Student: The starting design is a 92-residue minibinder against a Retrotransposon Copia-like N-terminal domain-containing protein from Mesangiospermae.

Target: MIEPSSPLYLHPSDNPGATITTCVFNGENYDMWEKAVKNALRAKNKLGIIDGTVNKPKGEDGNELNAWEACNSMIISWMFNVIDKSLHSSVAYALTAKDMWEDLKERYAVGNAPRVHQLRSEIVNLKQEGMTVAAYYAKRVFLG

Starting design: SNAGKSPAQQEKDQRQHNKDMVELNKDGIIAYKMFIRRYKTAIRDDDNMSGISKYDQRALKADKKSVQRHLRGAQALLRLLQRLLKMYQALL

In silico complex, binder last:
């Protein structure tokens, strides 16, 4: 029997289809999404499963292991439901909620959204430079 | 203008103009070859982005199409500048 105060306790109303936050991760909003998910998991006493303070039991108690497996799968489902569909294939192979969380943190806390913004800015600048050069040569070669 | 100039001065001015146009076209060819390389690199970098939102994917797809249009325009202008270079060189 898992005690209600335990981080491994699942309330009867918990279900894998729930939307734990209205903030859906789209690749550009990691900071806001991370805070929203942490707050939702903290409210459900589940934050320890993704921050590493509640580890997978090593098999001494089959009930505890089963409870951990259920929580892990539940949290994966909850996170999946608040990640944009275009990103699902990039996280679908994660084996634990912690792995899924750390993978997103590594890629997006420091990663691809800033690189996307940088590339888009470079493209804008490149097109502008090309138009400026084209105008210069149009005046000097083609018109005059 | 050629008004009031001797035939010898008119010829000298035209030769200088043709030399100036040769150099201008050479500079333009170098510039457009550089832009073609930069456009191709931007397209490659756009294609190599992964693990990104659908909003970012749509934005990058639109950027790619725009850069491809600029690339085609730059390639056409390069060909034109190369022909103009040959023409002005022949006038020297």
């Amino acid at each position: 029997m898992i005690e209600p105060s335990s981080p491994l306790y699942l309330h009867p109303s918990d279900n894998p289809g729930a939307t734990i936050t209205t903030c859906v991760f789209n690749g550009e909003n990691y900071d806001m999404w991370e805070k929203a998910v942490k707050n939702a998991l903290r409210a459900k006493n589940k934050l320890g499963i993704i921050d590493g303070t509640v580890n997978k039991p090593k098999g001494e108690d089959g009930n505890e292991l089963n409870a951990w497996e259920a929580c892990n799968s539940m949290i994966i489902s909850w996170m999946f439901n608040v990640i944009d569909k275009s990103l699902h294939s990039s996280v679908a192979y994660a084996l634990t909620a912690k792995d899924m969380w750390e993978d997103l943190k590594e890629r997006y806390a420091v990663g691809n959204a800033p690189r996307v913004h940088q590339l888009r800015s470079e493209i804008v600048n490149l097109k502008q430079e090309g138009m400026t050069v084209a105008a210069y040569y149009a005046k000097r070669v083609f018109l005059g | 203008s050629n008004a009031g100039k001797s035939p010898a001065q008119q010829e000298k001015d035209q030769r200088q103009h043709n030399k100036d146009m040769v150099e201008l076209n050479k500079d333009g060819i170098i510039a457009y070859k550089m832009f073609i390389r930069r456009y191709k690199t931007a397209i490659r970098d756009d294609d190599n982005m992964s693990g990104i939102s659908k909003y970012d994917q749509r934005a990058l797809k639109a950027d790619k199409k725009s850069v491809q249009r600029h690339l085609r325009g730059a390639q056409a202008l390069l060909r034109l500048l190369q022909r103009l270079l040959k023409m002005y060189q022949a006038l020297l």

How does it sit?

Tutor: Two binder helices and their connecting loop lie along a mostly helical target surface. The loop end covers target V116, L119 and R120, the middle meets L126 through Y137, and the far end reaches V141 and F142. All structures and binding effects here are computed, not measured.

Student: The first candidate makes two binder swaps, Y32→F and D45→K. Y32 touches target V133 and A134, hydrogen-bonding to the latter's backbone, and D45 rests on target L119. Does it lose or gain affinity?

Tutor: It gains predicted affinity and becomes the running best. F32 gives up the hydrogen bond but adds target Y137, while K45 forms a salt bridge with target E122. Contacts around the binder's loop also shift. Charge pairing may help, but neither swap is tested alone.

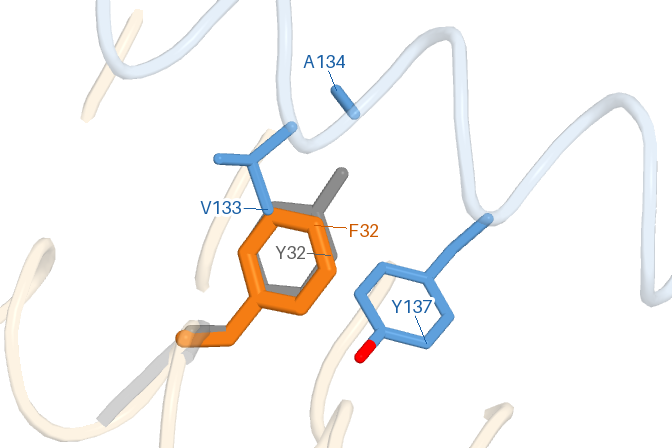
Y32→F beside target V133, A134 and Y137, with the old side chain gray, the new one orange and target residues blue. The close-ups each come from a single predicted structure, whose polar contacts are dashed; the description keeps to bonds found in a majority of the models.

Student: Binder G51 hydrogen-bonds through its backbone to target N112, and binder L60 lies against L119 and R120. Would you keep or drop a candidate with G51→W and L60→D?

Tutor: Drop it; predicted binding suffers badly, and no reliable bound arrangement emerges. Tryptophan may strain the loop, or aspartate may bury a charge where leucine fits.

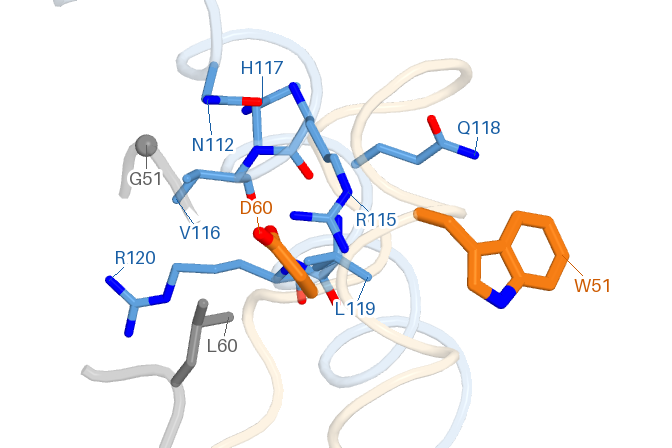
G51→W and L60→D overlaid on the earlier pose, near target N112, V116, L119 and R120.

Student: Binder M21 touches target V141, and binder L24 touches Y137, R140 and V141. How would you describe the impact of M21→Y with L24→M?

Tutor: Strongly negative, by the prediction. Y21 meets target G144 instead, and M24 retains only Y137 and R140. Both leave V141, which may explain the loss.

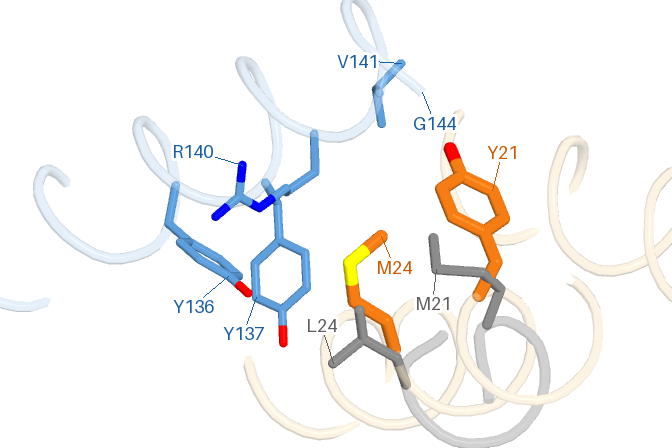
M21→Y and L24→M near target Y137, R140, V141 and G144.

Student: Binder F35 sits against target L126, E129, G130 and V133. Is F35→W worth synthesizing for tighter binding?

Tutor: No, it is predicted to bind worse. W35 has the same partners, but binder F32 loses target V133 and contacts near the loop rearrange. The larger ring may nudge the helix out of place.

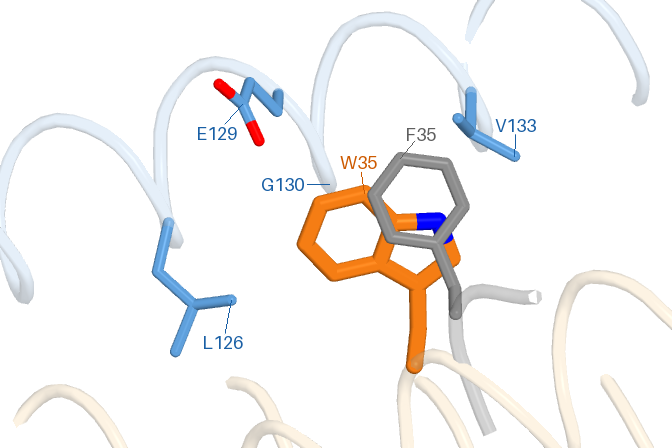
F35→W against target L126, E129, G130 and V133.

Student: Back to binder L24, on target Y137, R140 and V141. Does L24→V alone lose or gain affinity relative to the running best?

Tutor: It loses predicted affinity. Valine keeps Y137 and R140 but misses V141, as methionine does. Leucine's shape, rather than length alone, seems to suit this spot.

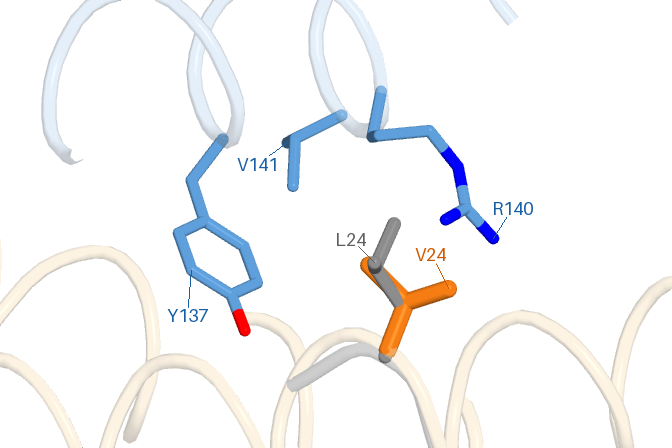
L24→V beside target Y137, R140 and V141.

Student: Binder H70 leans on target K127 and M131. Would you keep H70→Q?

Tutor: Drop it; modelled binding suffers. Glutamine stays on K127 and hydrogen-bonds to its backbone, but loses M131, while binder V67 leaves target I123. The new bond apparently cannot repay the lost packing.

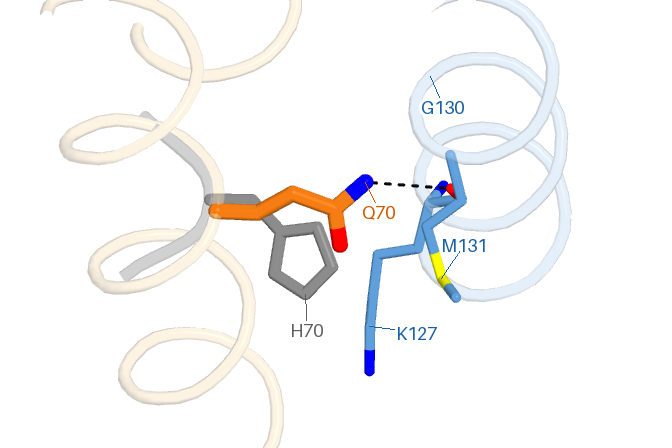
H70→Q near target K127, G130 and M131.

Student: What is the impact of L60→S, replacing the binder leucine on target L119 and R120?

Tutor: Severely negative in the prediction, with no dependable placement of the binder. Serine and aspartate both appear in much poorer candidates, suggesting that this position needs hydrophobic bulk.

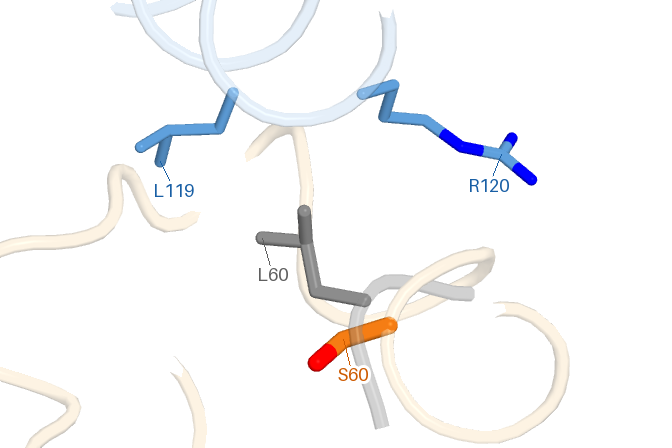
L60→S overlaid on the earlier pose, beside target L119 and R120.

Student: Is M21→W, at the binder's contact with target V141, worth making?

Tutor: No, it is expected to bind far worse, and its pose is too uncertain to read contacts from. Together with the tyrosine candidate, this suggests that bulky rings fit less well here than flexible methionine.

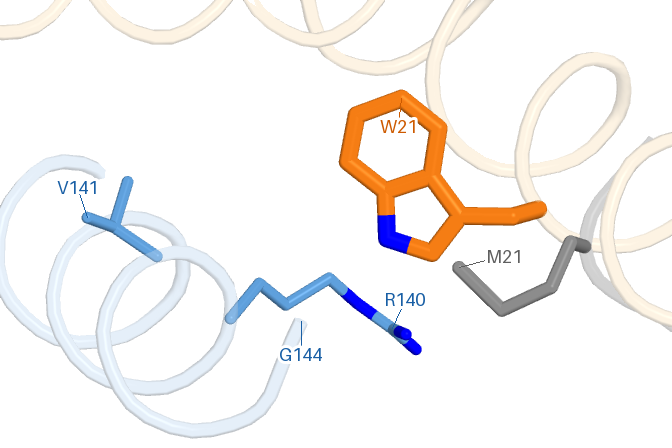
M21→W with target R140, V141 and G144.

Student: Binder L81 also touches target V141. Does L81→A lose or gain affinity?

Tutor: It gains predicted affinity and becomes the running best. A81 nestles against target Y137 with a backbone hydrogen bond, and binder N25 now touches and hydrogen-bonds to Y137 too. Binder G28 loses its bond to that tyrosine, and F32 leaves target V133 and A134. Removing bulk plausibly lets Y137 settle between the helices.

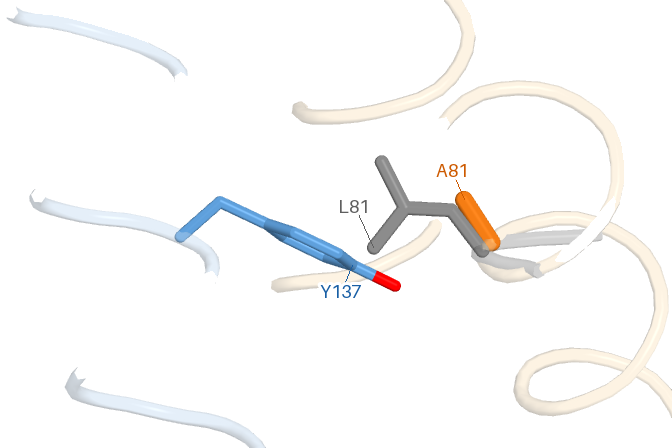
L81→A beside target Y137.

Student: Binder D46 only grazes target L119. Would you keep or drop D46→I?

Tutor: Keep it; predicted binding improves, making this the running best. Isoleucine rests on target I123, which binder D63 no longer touches. A hydrocarbon side chain probably suits this nonpolar patch better than a carboxylate.

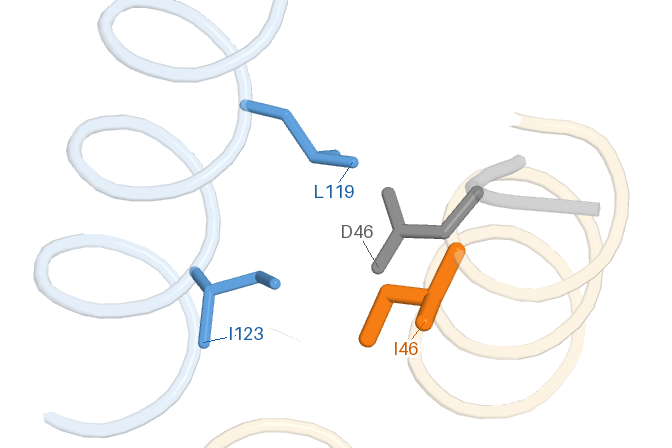
D46→I near target L119 and I123.

Student: Binder F32 now contacts target Y137. How would you describe the impact of F32→L?

Tutor: Negligible in the prediction, so F32 stays. Leucine makes no lasting target contact, and binder M21 loses target V141. The contacts don't explain why this costs so little.

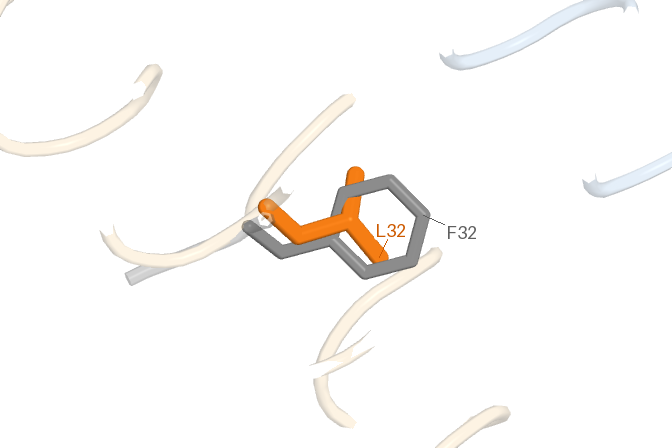
F32→L, with no target residue close enough to be drawn.

Student: Binder A81 has both packing and a backbone hydrogen bond with target Y137. Is A81→G worth synthesizing?

Tutor: Probably not; computed binding looks unchanged, and A81 stays. Glycine only brushes Y137, so alanine's advantage over leucine may come from making room more than from its methyl group.

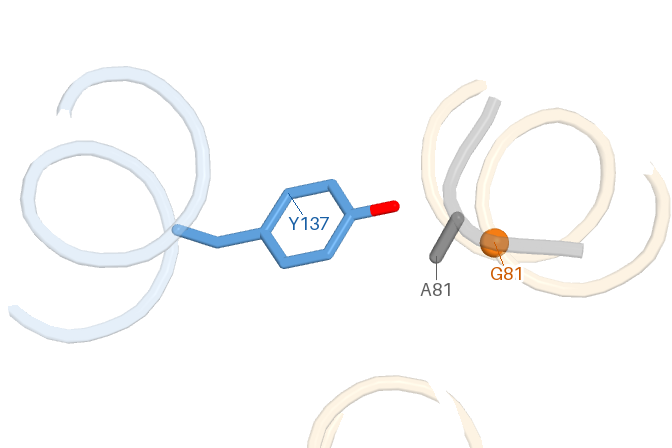
A81→G beside target Y137.

Student: Binder N25 touches and hydrogen-bonds to target Y137. Does N25→D lose or gain affinity?

Tutor: Neither, by the prediction, so N25 remains. Aspartate keeps the hydrogen bond, though it and binder L77 no longer press against the ring. Either side chain can accept a bond from tyrosine's hydroxyl, which may be enough.

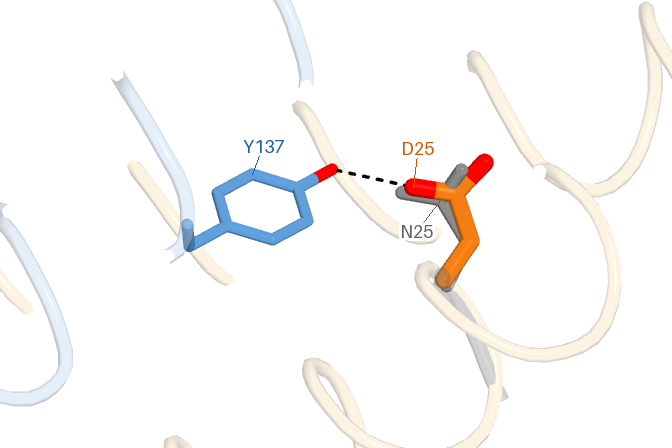
N25→D beside target Y137.

Student: Binder A59 hardly reaches target R120. Would you keep A59→E?

Tutor: Either way; predicted binding doesn't shift, and A59 stays. Glutamate lies along R120 and forms a salt bridge, but the cost of shedding water may cancel the attraction.

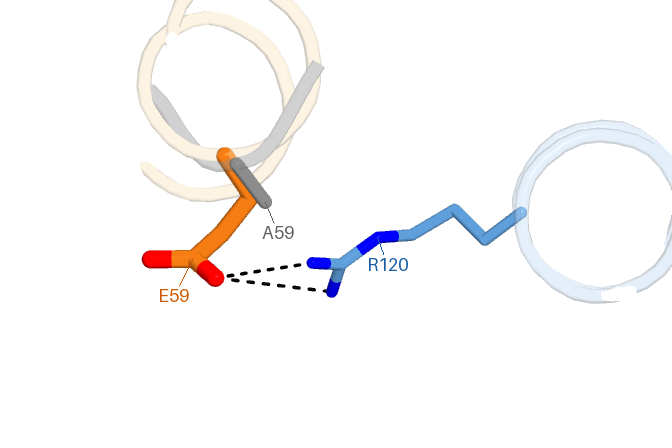
A59→E next to target R120.

Student: Binder I46 rests on target I123. What impact does I46→L have?

Tutor: Next to none is predicted, so I46 remains. Leucine touches both L119 and I123, while binder I52 loses target V116. Either hydrophobic shape seems to serve.

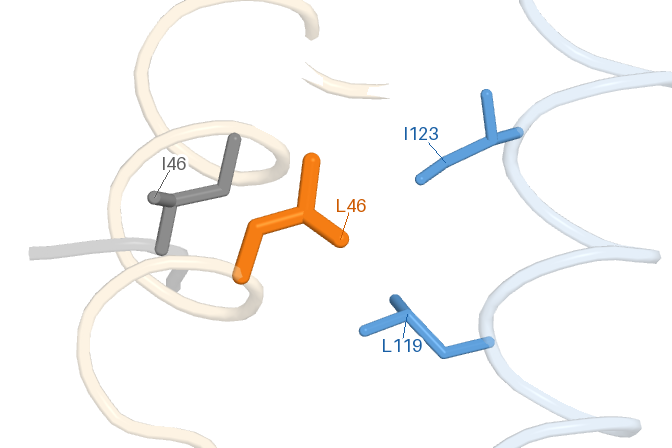
I46→L against target L119 and I123.

Student: Returning to binder A59 and its faint contact with target R120, is A59→L worth making?

Tutor: Probably not; modelled binding holds level. Leucine reaches R120, but as with glutamate, extra contact here seems to add little. Alanine stays.

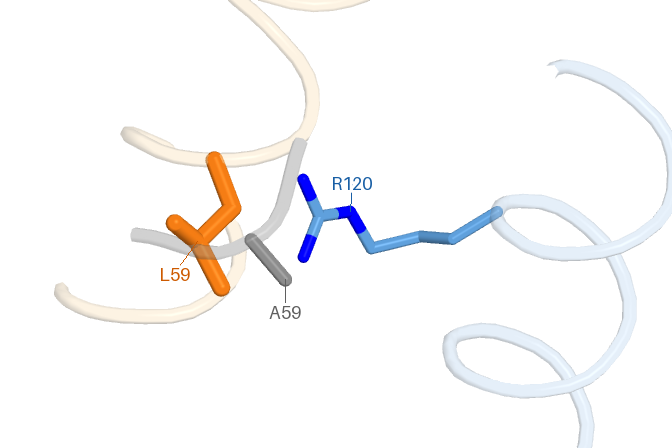
A59→L next to target R120.

Student: Binder L80 skims target Y137 and F142. Does L80→F lose or gain affinity?

Tutor: Neither gain nor loss is predicted, and L80 is retained. The ring meets target Y137, V141 and F142, so the contacts alone don't account for the flat result.

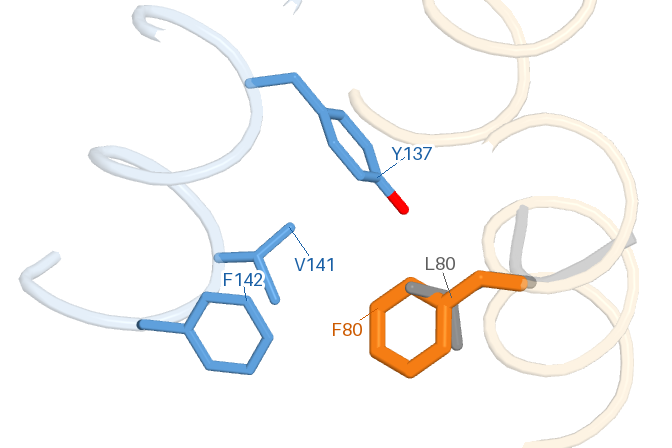
L80→F among target Y137, V141 and F142.

Student: Binder R38 lies on target L126 and forms a salt bridge with E129. Would you keep or drop R38→K?

Tutor: Either way; expected binding is about the same, so R38 stays. Lysine keeps L126 without the salt bridge, suggesting that this charge pair contributes little.

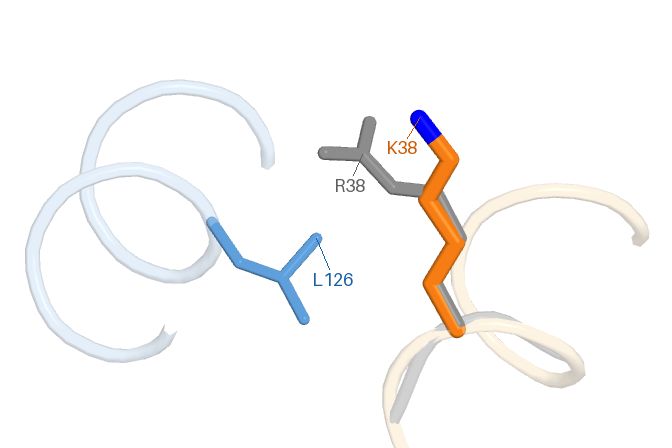
R38→K beside target L126.

Student: Binder F35 covers target L126, E129, G130 and V133, and binder L84 touches V141. How would you describe the impact of F35→L with L84→F?

Tutor: Negligible, as computed, so neither swap carries forward. L35 keeps only G130 and V133, F84 adds target F142, and binder F32 regains V133. The swaps may offset each other, or each may be neutral.

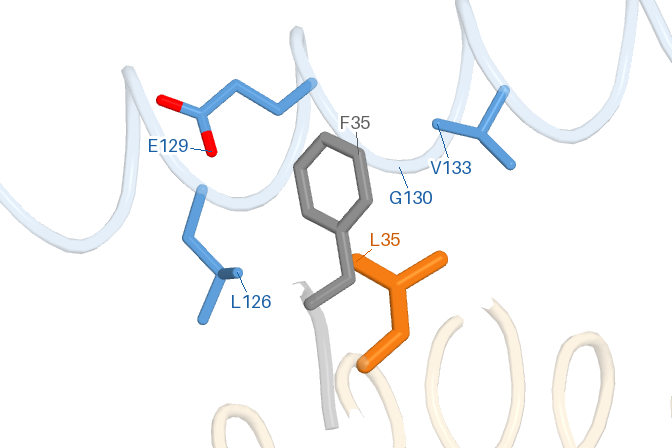
F35→L near target L126, E129, G130 and V133.

Student: Which candidate is best overall?

Tutor: The one carrying Y32→F, D45→K, L81→A and D46→I. It is predicted to bind far better than the start, with a confidently modelled interface.

Its sequence: SNAGKSPAQQEKDQRQHNKDMVELNKDGIIAFKMFIRRYKTAIRKIDNMSGISKYDQRALKADKKSVQRHLRGAQALLRLAQRLLKMYQALL

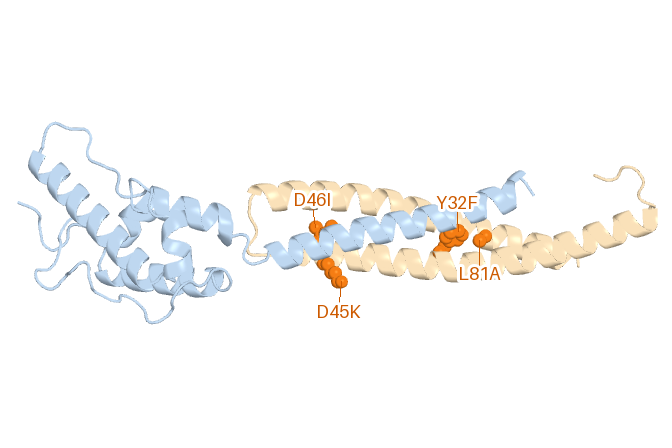
The final complex, with the target pale blue, the binder pale orange and side chains that differ from the start as orange spheres.

Student: What does this target want from a binder?

Tutor: The predictions favor hydrophobic cover on the target stretch from V116 to I123, supplied by binder L60 and an isoleucine or leucine at 46. Nearby, binder K45 pairs with target E122, though its benefit is seen only together with F32. In the middle, they favor binder F35 against target L126 through V133, and binder H70 against K127 and M131.

Target Y137 appears to want room, with alanine or glycine at binder position 81 and a hydrogen-bond partner at 25. Binder L24 and M21 are the favored residues along target Y137, R140 and V141.

On the binder, the predictions argue against small polar or acidic residues at 60, large rings at 21, valine at 24, tryptophan at 35 and glutamine at 70. Tryptophan at 51 and methionine at 24 are suspect, but appear only in paired swaps. Added contact at 59 or 80 brings no predicted gain, so fit at the main hydrophobic positions seems to matter more than touching more of the target.